Q: The target is a PKD domain-containing protein from Cellulomonas.

Target sequence: MLSGWACPDDLLPQFSQEDLRRLTIEPLTAHRQPSGEEALVNKPLIVYADAEHRTFRTDLFGFGIDVDVYPVEYTWDFGDGQTLTTVDPGSPYPSFDVAHTYSQELTATVTLTTAWEGKYRVDEDPDHEWRDIQGTAHTTTPFEPFDVIELRSTLVG

Starting minibinder sequence: SLSREERELLREFERALERALARGEPVVVFEPSRPITFRVLREILEIVRANGVRVAFKGPPVVPN

Predicted starting complex, target first:
């Protein structure tokens, strides 16, 4: 190849970090166990997310673009000042790999912040190869509030 | 729509294509007189696909439309 030459794929438009952050990414569905209105002090609360990709169809300077984004990191705010950051989306019972134990009674709200990375593909790319998008985008999944209570001897049943 | 300058760039490319086709060359070497736009690049890619050839660029980079 002669010096100073470029192949078409070197000139294709690039889907940027700003473009990634402008996407309207639907937050993941997330779950807790127990799932009711109450949870217990000193017992684990399991949390997990339904990890899945999101796809988009858009254009960049008239070029058709497919975008595929996927979760890479999960940050759980348990509403008591504690957080947990994992690459594991968690799993329902009997897994306790992603879980939190409250030490005091409170009204808690759990919030999941998901970090996303992505790839894109340009229609006019002769090889139709997926290319990495630099950087990350974030979404937030809030939970409904619930009470963390201490079970007393008169309530044991 | 293409600007007058963009249409001139496409005419430059079409001349390079005609020379390559006449010589049976599988790659069109295109040295544009000025930076090409994304609109011109897209048109060029459609043209080379339609003619069963590839393109290689020499010179200035692509600029936004």
């Amino acid at each position: 190849m002669l010096s100073g030459w470029a192949c078409p794929d070197d000139l294709l438009p690039q889907f940027s970090q700003e473009d990634l952050r402008r996407l309207t990414i639907e937050p993941l569905t997330a779950h807790r166990q127990p799932s009711g209105e109450e949870a217990l002090v000193n017992k684990p609360l399991i949390v997990y997310a339904d990890a899945e990709h999101r796809t988009f169809r858009t254009d960049l300077f008239g070029f058709g673009i497919d975008v595929d984004v996927y979760p890479v990191e999960y940050t759980w705010d348990f509403g008591d000042g504690q957080t947990l950051t994992t690459v594991d989306p968690g799993s329902p019972y009997p897994s306790f790999d992603v879980a939190h134990t409250y030490s005091q009674e409170l009204t808690a709200t759990v919030t999941l912040t998901t970090a996303w990375e992505g790839k894109y593909r340009v229609d006019e790319d002769p090889d139709h190869e997926w290319r990495d998008i630099q950087g990350t985008a974030h979404t937030t999944t809030p939970f409904e509030p619930f009470d963390v209570i201490e079970l007393r001897s008169t309530l044991v049943g | 729509s293409l600007s007058r300058e963009e249409r001139e760039l496409l005419r430059e490319f079409e001349r390079a294509l005609e020379r390559a086709l006449a010589r049976g060359e599988p790659v069109v070497v295109f040295e544009p007189s000025r930076p090409i736009t994304f609109r011109v690049l897209r048109e060029i890619l459609e043209i080379v696909r339609a003619n069963g050839v590839r393109v290689a660029f020499k010179g200035p980079p692509v600029v936004p439309n």

A: All structures and outcomes here are predictions, and none is backed by experiment.

Q: What does F38->Y, in the binder's second helix, do?

A: It is predicted to be harmless, ranking about level with the start, which remains the template. Binder F38 rests against target P13, F61 and F63. Tyrosine keeps the aromatic ring, which may explain the tie, but this candidate's placement is too uncertain to assign contacts.

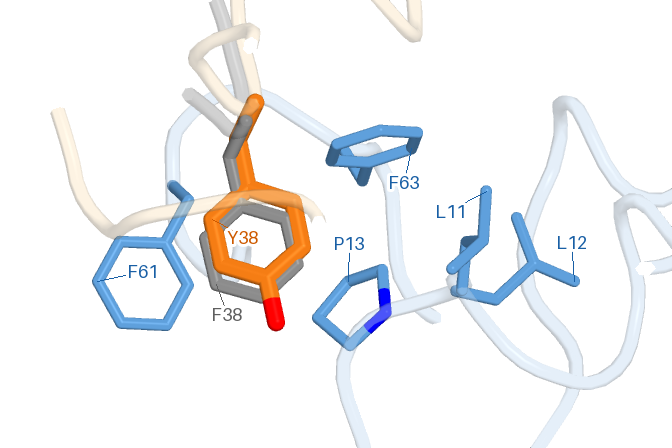
Binder F38->Y near target P13, F61 and F63, with the old side chain gray, the new one orange and target residues blue. Dashes in these pictures mark polar contacts in a single prediction; the text goes by what most predictions agree on, which may be fewer bonds.

Q: And F38->M?

A: This candidate underperforms in silico and has no reliable docked position. Methionine is hydrophobic but flexible, and may cover the target's proline and phenylalanines less well than a flat ring.

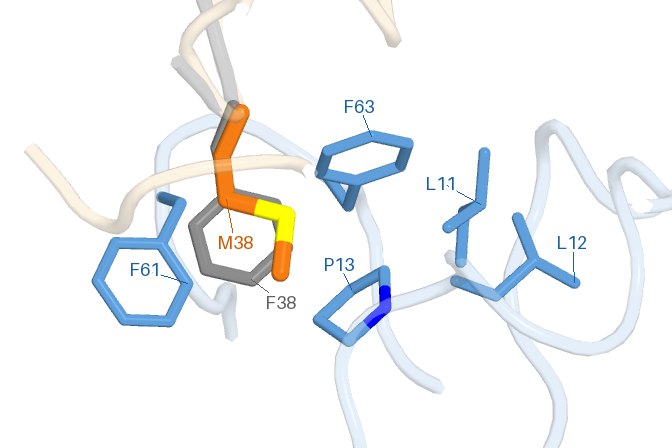
Binder F38->M near target P13, F61 and F63.

Q: How about F38->L?

A: It is predicted to be harmful, so F38 stays. The new contacts are again uncertain, but the comparison with tyrosine and methionine suggests that this patch prefers an aromatic ring to hydrophobicity alone.

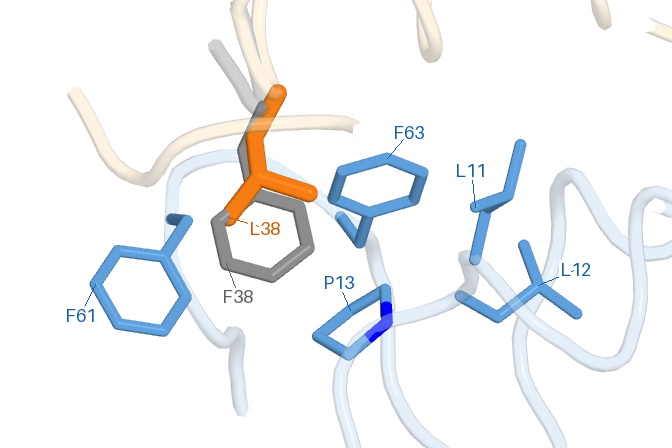
Binder F38->L near target P13, F61 and F63.

Q: What about G59->N, in the loop after the binder's second strand?

A: It outperforms the template in silico by a wide margin and replaces it. Glycine only grazes target G4. Asparagine contacts target S3 and hydrogen-bonds to the G4 backbone through both its backbone and its side chain, plausibly securing the end of the strand. Binder L41, V55 and F57 also gain contacts with target L12, P8 and C7, respectively. Binder V62 leaves target L11, and binder E46 no longer sits near the like-charged target E124.

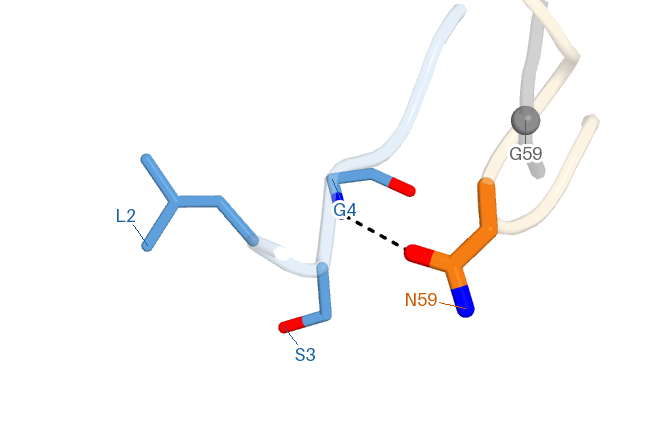
Binder G59->N beside target L2, S3 and G4.

Q: How does N59->H compare?

A: Histidine underperforms in silico, so N59 is kept. The bond between backbones at target G4 survives, but the side-chain bond and the S3 contact go, as do some contacts of binder L41 and F57. The ring probably fits here less well than the smaller amide.

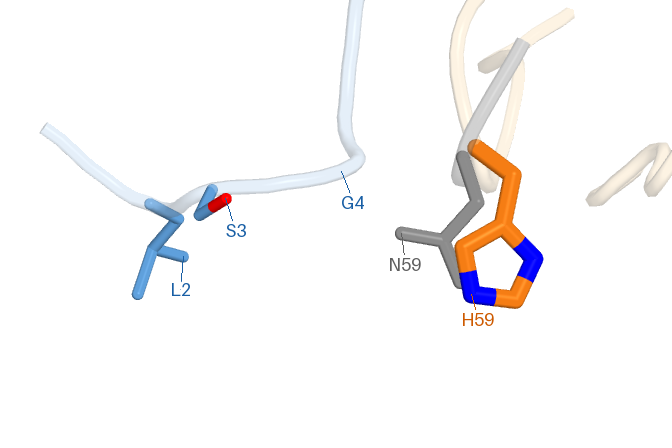
Binder N59->H beside target L2, S3 and G4.

Q: What happens with L41->I, in the binder's second helix?

A: The substitution is predicted to be very harmful. Binder L41 nestles among target L11, L12 and F63, while the isoleucine candidate cannot be placed with confidence. Branching next to the backbone may spoil the fit to this hydrophobic patch.

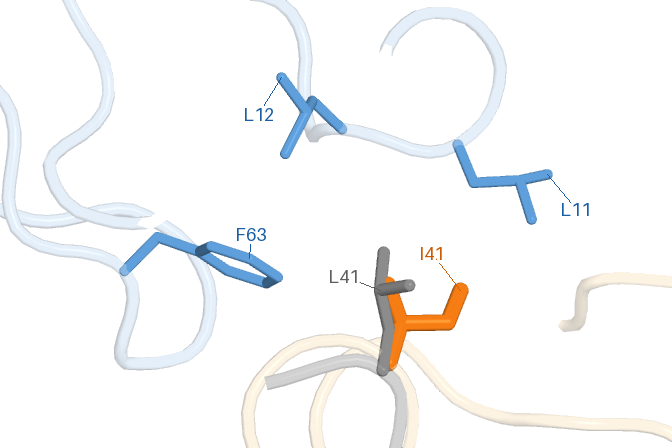
Binder L41->I among target L11, L12 and F63.

Q: And P60->M, in the binder's last loop?

A: It underperforms in silico. Proline only brushes target G4 and A6. Methionine reaches target L11, but binder F57 loses its contact with target C7. Proline's rigidity may be worth more than the added reach.

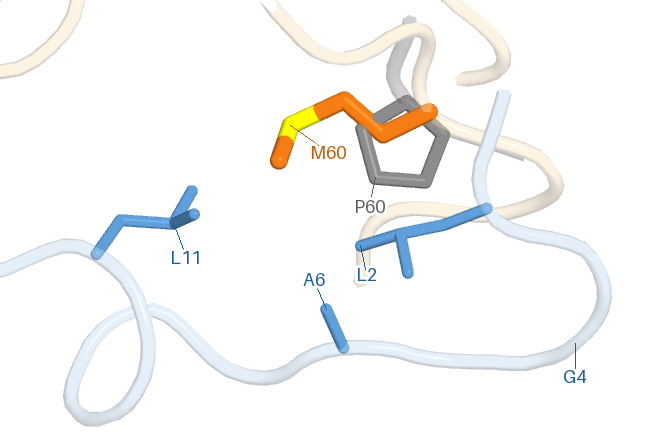
Binder P60->M near target G4, A6 and L11.

Q: What does E46->L do in the binder's second helix?

A: It is predicted to be helpful and joins the template. The glutamate has no stable partner, whereas leucine lies against target E124. Binder R42 also gains a salt bridge to E124, so removing a nearby negative charge may favor that pairing. The gain comes despite lost packing of binder R42 with target G62 and binder F57 with target C7.

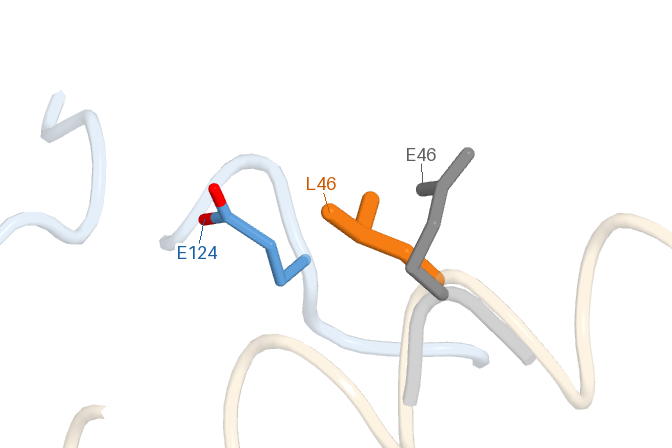
Binder E46->L beside target E124.

Q: And R42->T, one turn back along that helix?

A: This candidate underperforms badly in silico. Binder R42 hydrogen-bonds to the backbone of target G62, lies along F63 and pairs with E124. The threonine version has no dependable pose, and a short, neutral side chain probably cannot do those jobs.

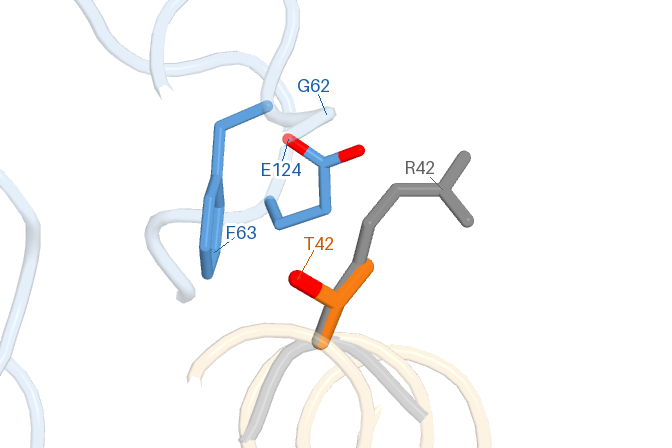
Binder R42->T, laid onto the template's pose, near target G62, F63 and E124.

Q: What about F57->H, in the binder's second strand?

A: Histidine is predicted to be very harmful here. Binder F57 shares a backbone hydrogen bond with target A6 and contacts A6, P8 and L11. The candidate's position is unresolved, but a smaller, polar ring likely suits that nonpolar surface poorly.

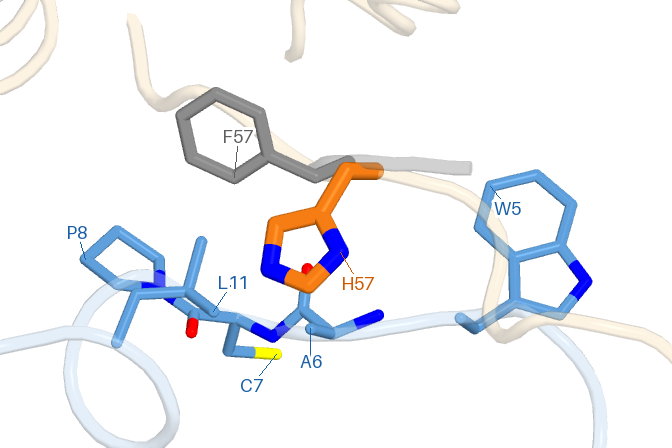
Binder F57->H, laid onto the template's pose, near target A6, P8 and L11.

Q: How does R42->P fare?

A: It greatly underperforms in silico. Proline keeps only the contact with target F63, and binder L46 and R49 lose their links to target E124 and D123. New contacts from binder I36 and F57 do not appear to compensate. As with threonine, losing arginine's polar interactions is a likely cause, and proline may also distort the helix.

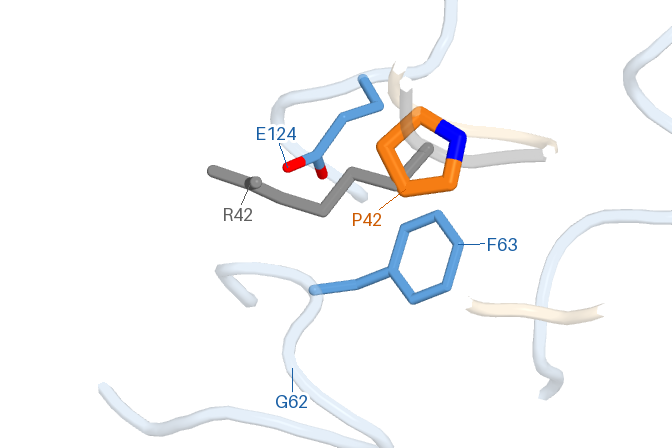
Binder R42->P near target G62, F63 and E124.

Q: And L41->M?

A: This is predicted to be very harmful. Methionine still meets target L11 and F63 but loses L12, which binder F38 picks up. So modest a shift hardly explains the size of the drop, though together with isoleucine it suggests that leucine's exact shape matters.

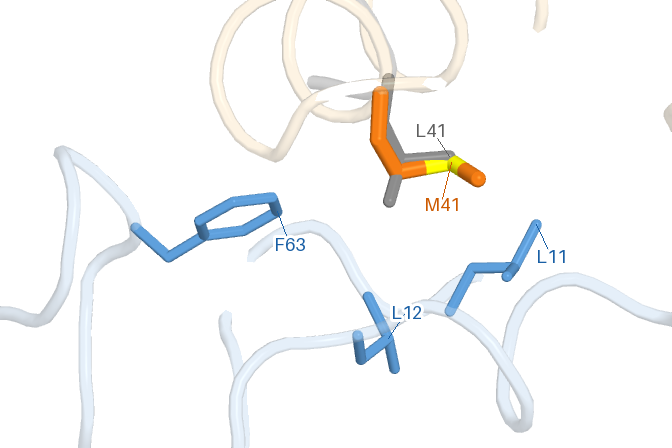
Binder L41->M among target L11, L12 and F63.

Q: What does A56->L do in the binder's second strand?

A: The candidate outperforms in silico and becomes the template. Alanine touches only target W5, while leucine extends to C7 as well, presumably burying more nonpolar surface.

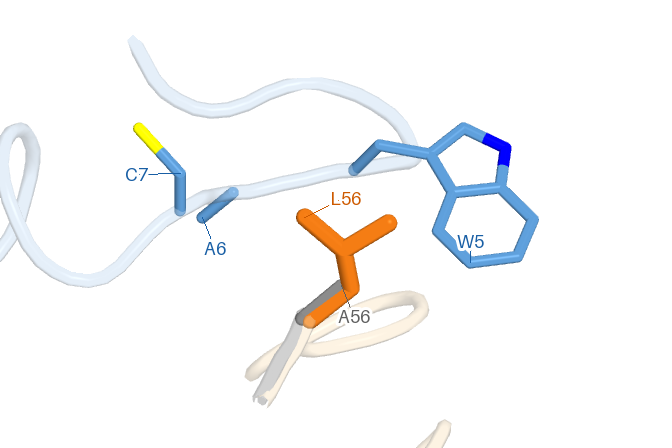
Binder A56->L beside target W5, A6 and C7.

Q: How does F38->Y do on this template?

A: It is predicted to be harmless but brings no clear gain, so F38 stays. Either ring contacts target P13, F61 and F63, and the hydroxyl seems to add little.

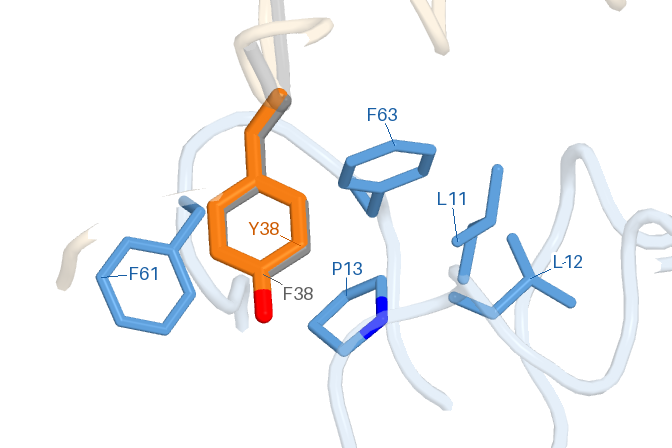
Binder F38->Y against target P13, F61 and F63.

Q: What about L45->R, in the binder's second helix?

A: In silico, it underperforms by a large margin. Leucine sits against target P8, E124 and P126. Arginine trades P126 for F63 and forms a salt bridge with target D9. Despite some gains elsewhere, binder R42 and L46 lose their packing with target E124, and binder L41 loses target L12. The long, charged side chain may unsettle its neighbors more than the salt bridge repays.

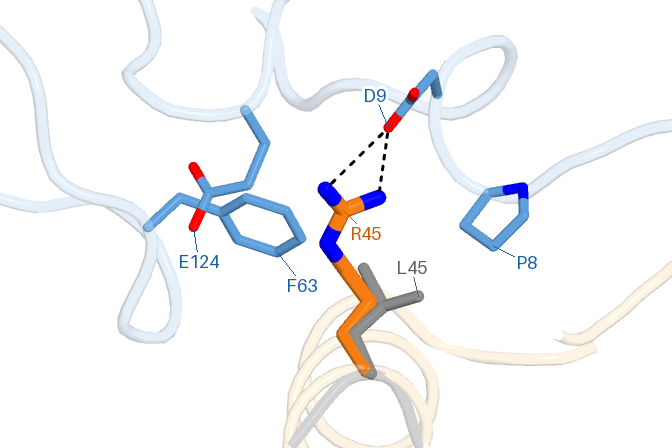
Binder L45->R, with the old binder laid onto the new pose, near target P8, D9, F63 and E124.

Q: And V55->L, in the binder's second strand?

A: It is predicted to be harmful, so V55 is kept. Both side chains touch target P8, and binder N59 even regains a hydrogen bond to the target G4 backbone. The contacts do not explain this result.

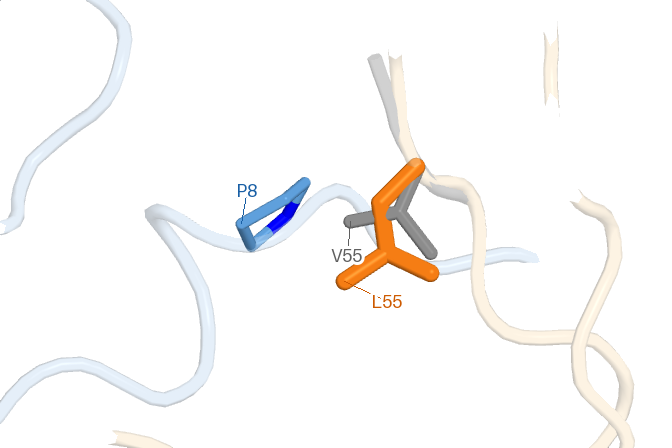
Binder V55->L beside target P8.

Q: Which candidate ranks highest overall?

A: The one carrying E46->L/A56->L/G59->N, which far outperforms the start in silico and has a confidently predicted interface.

Final sequence: SLSREERELLREFERALERALARGEPVVVFEPSRPITFRVLREILLIVRANGVRVLFKNPPVVPN

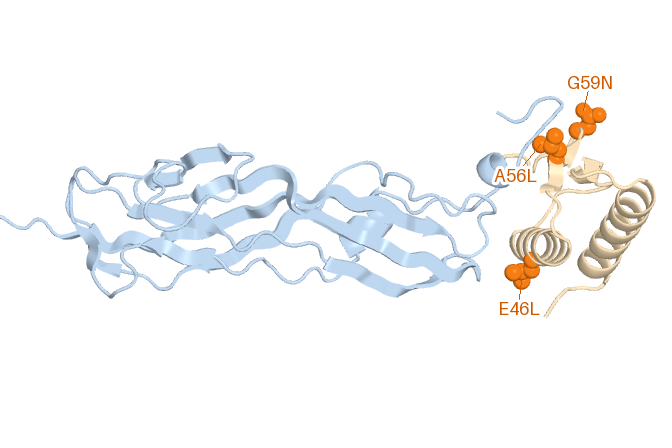
The whole final complex, with the target pale blue, the binder pale orange and side chains that differ from the start as orange spheres.

Q: What does this target want from a binder?

A: The predictions favor a binder strand running along target G4 to P8, held by backbone hydrogen bonds from binder positions 57 and 59. In this stretch of the binder they favor a compact valine at 55, leucine at 56 over target W5 and C7, phenylalanine at 57, asparagine at 59 and proline at 60.

On the binder's helix, they favor an aromatic ring at 38 for target P13, F61 and F63, and leucine at 41 for target L11, L12 and F63. Arginine at 42 pairs with target E124, with leucines at 45 and 46 alongside.

They disfavor non-aromatic replacements at 38, threonine or proline at 42, arginine at 45, a negative charge at 46 and histidine at 57 or 59. Even conservative hydrophobic substitutions at 41 and 55 are predicted to be harmful.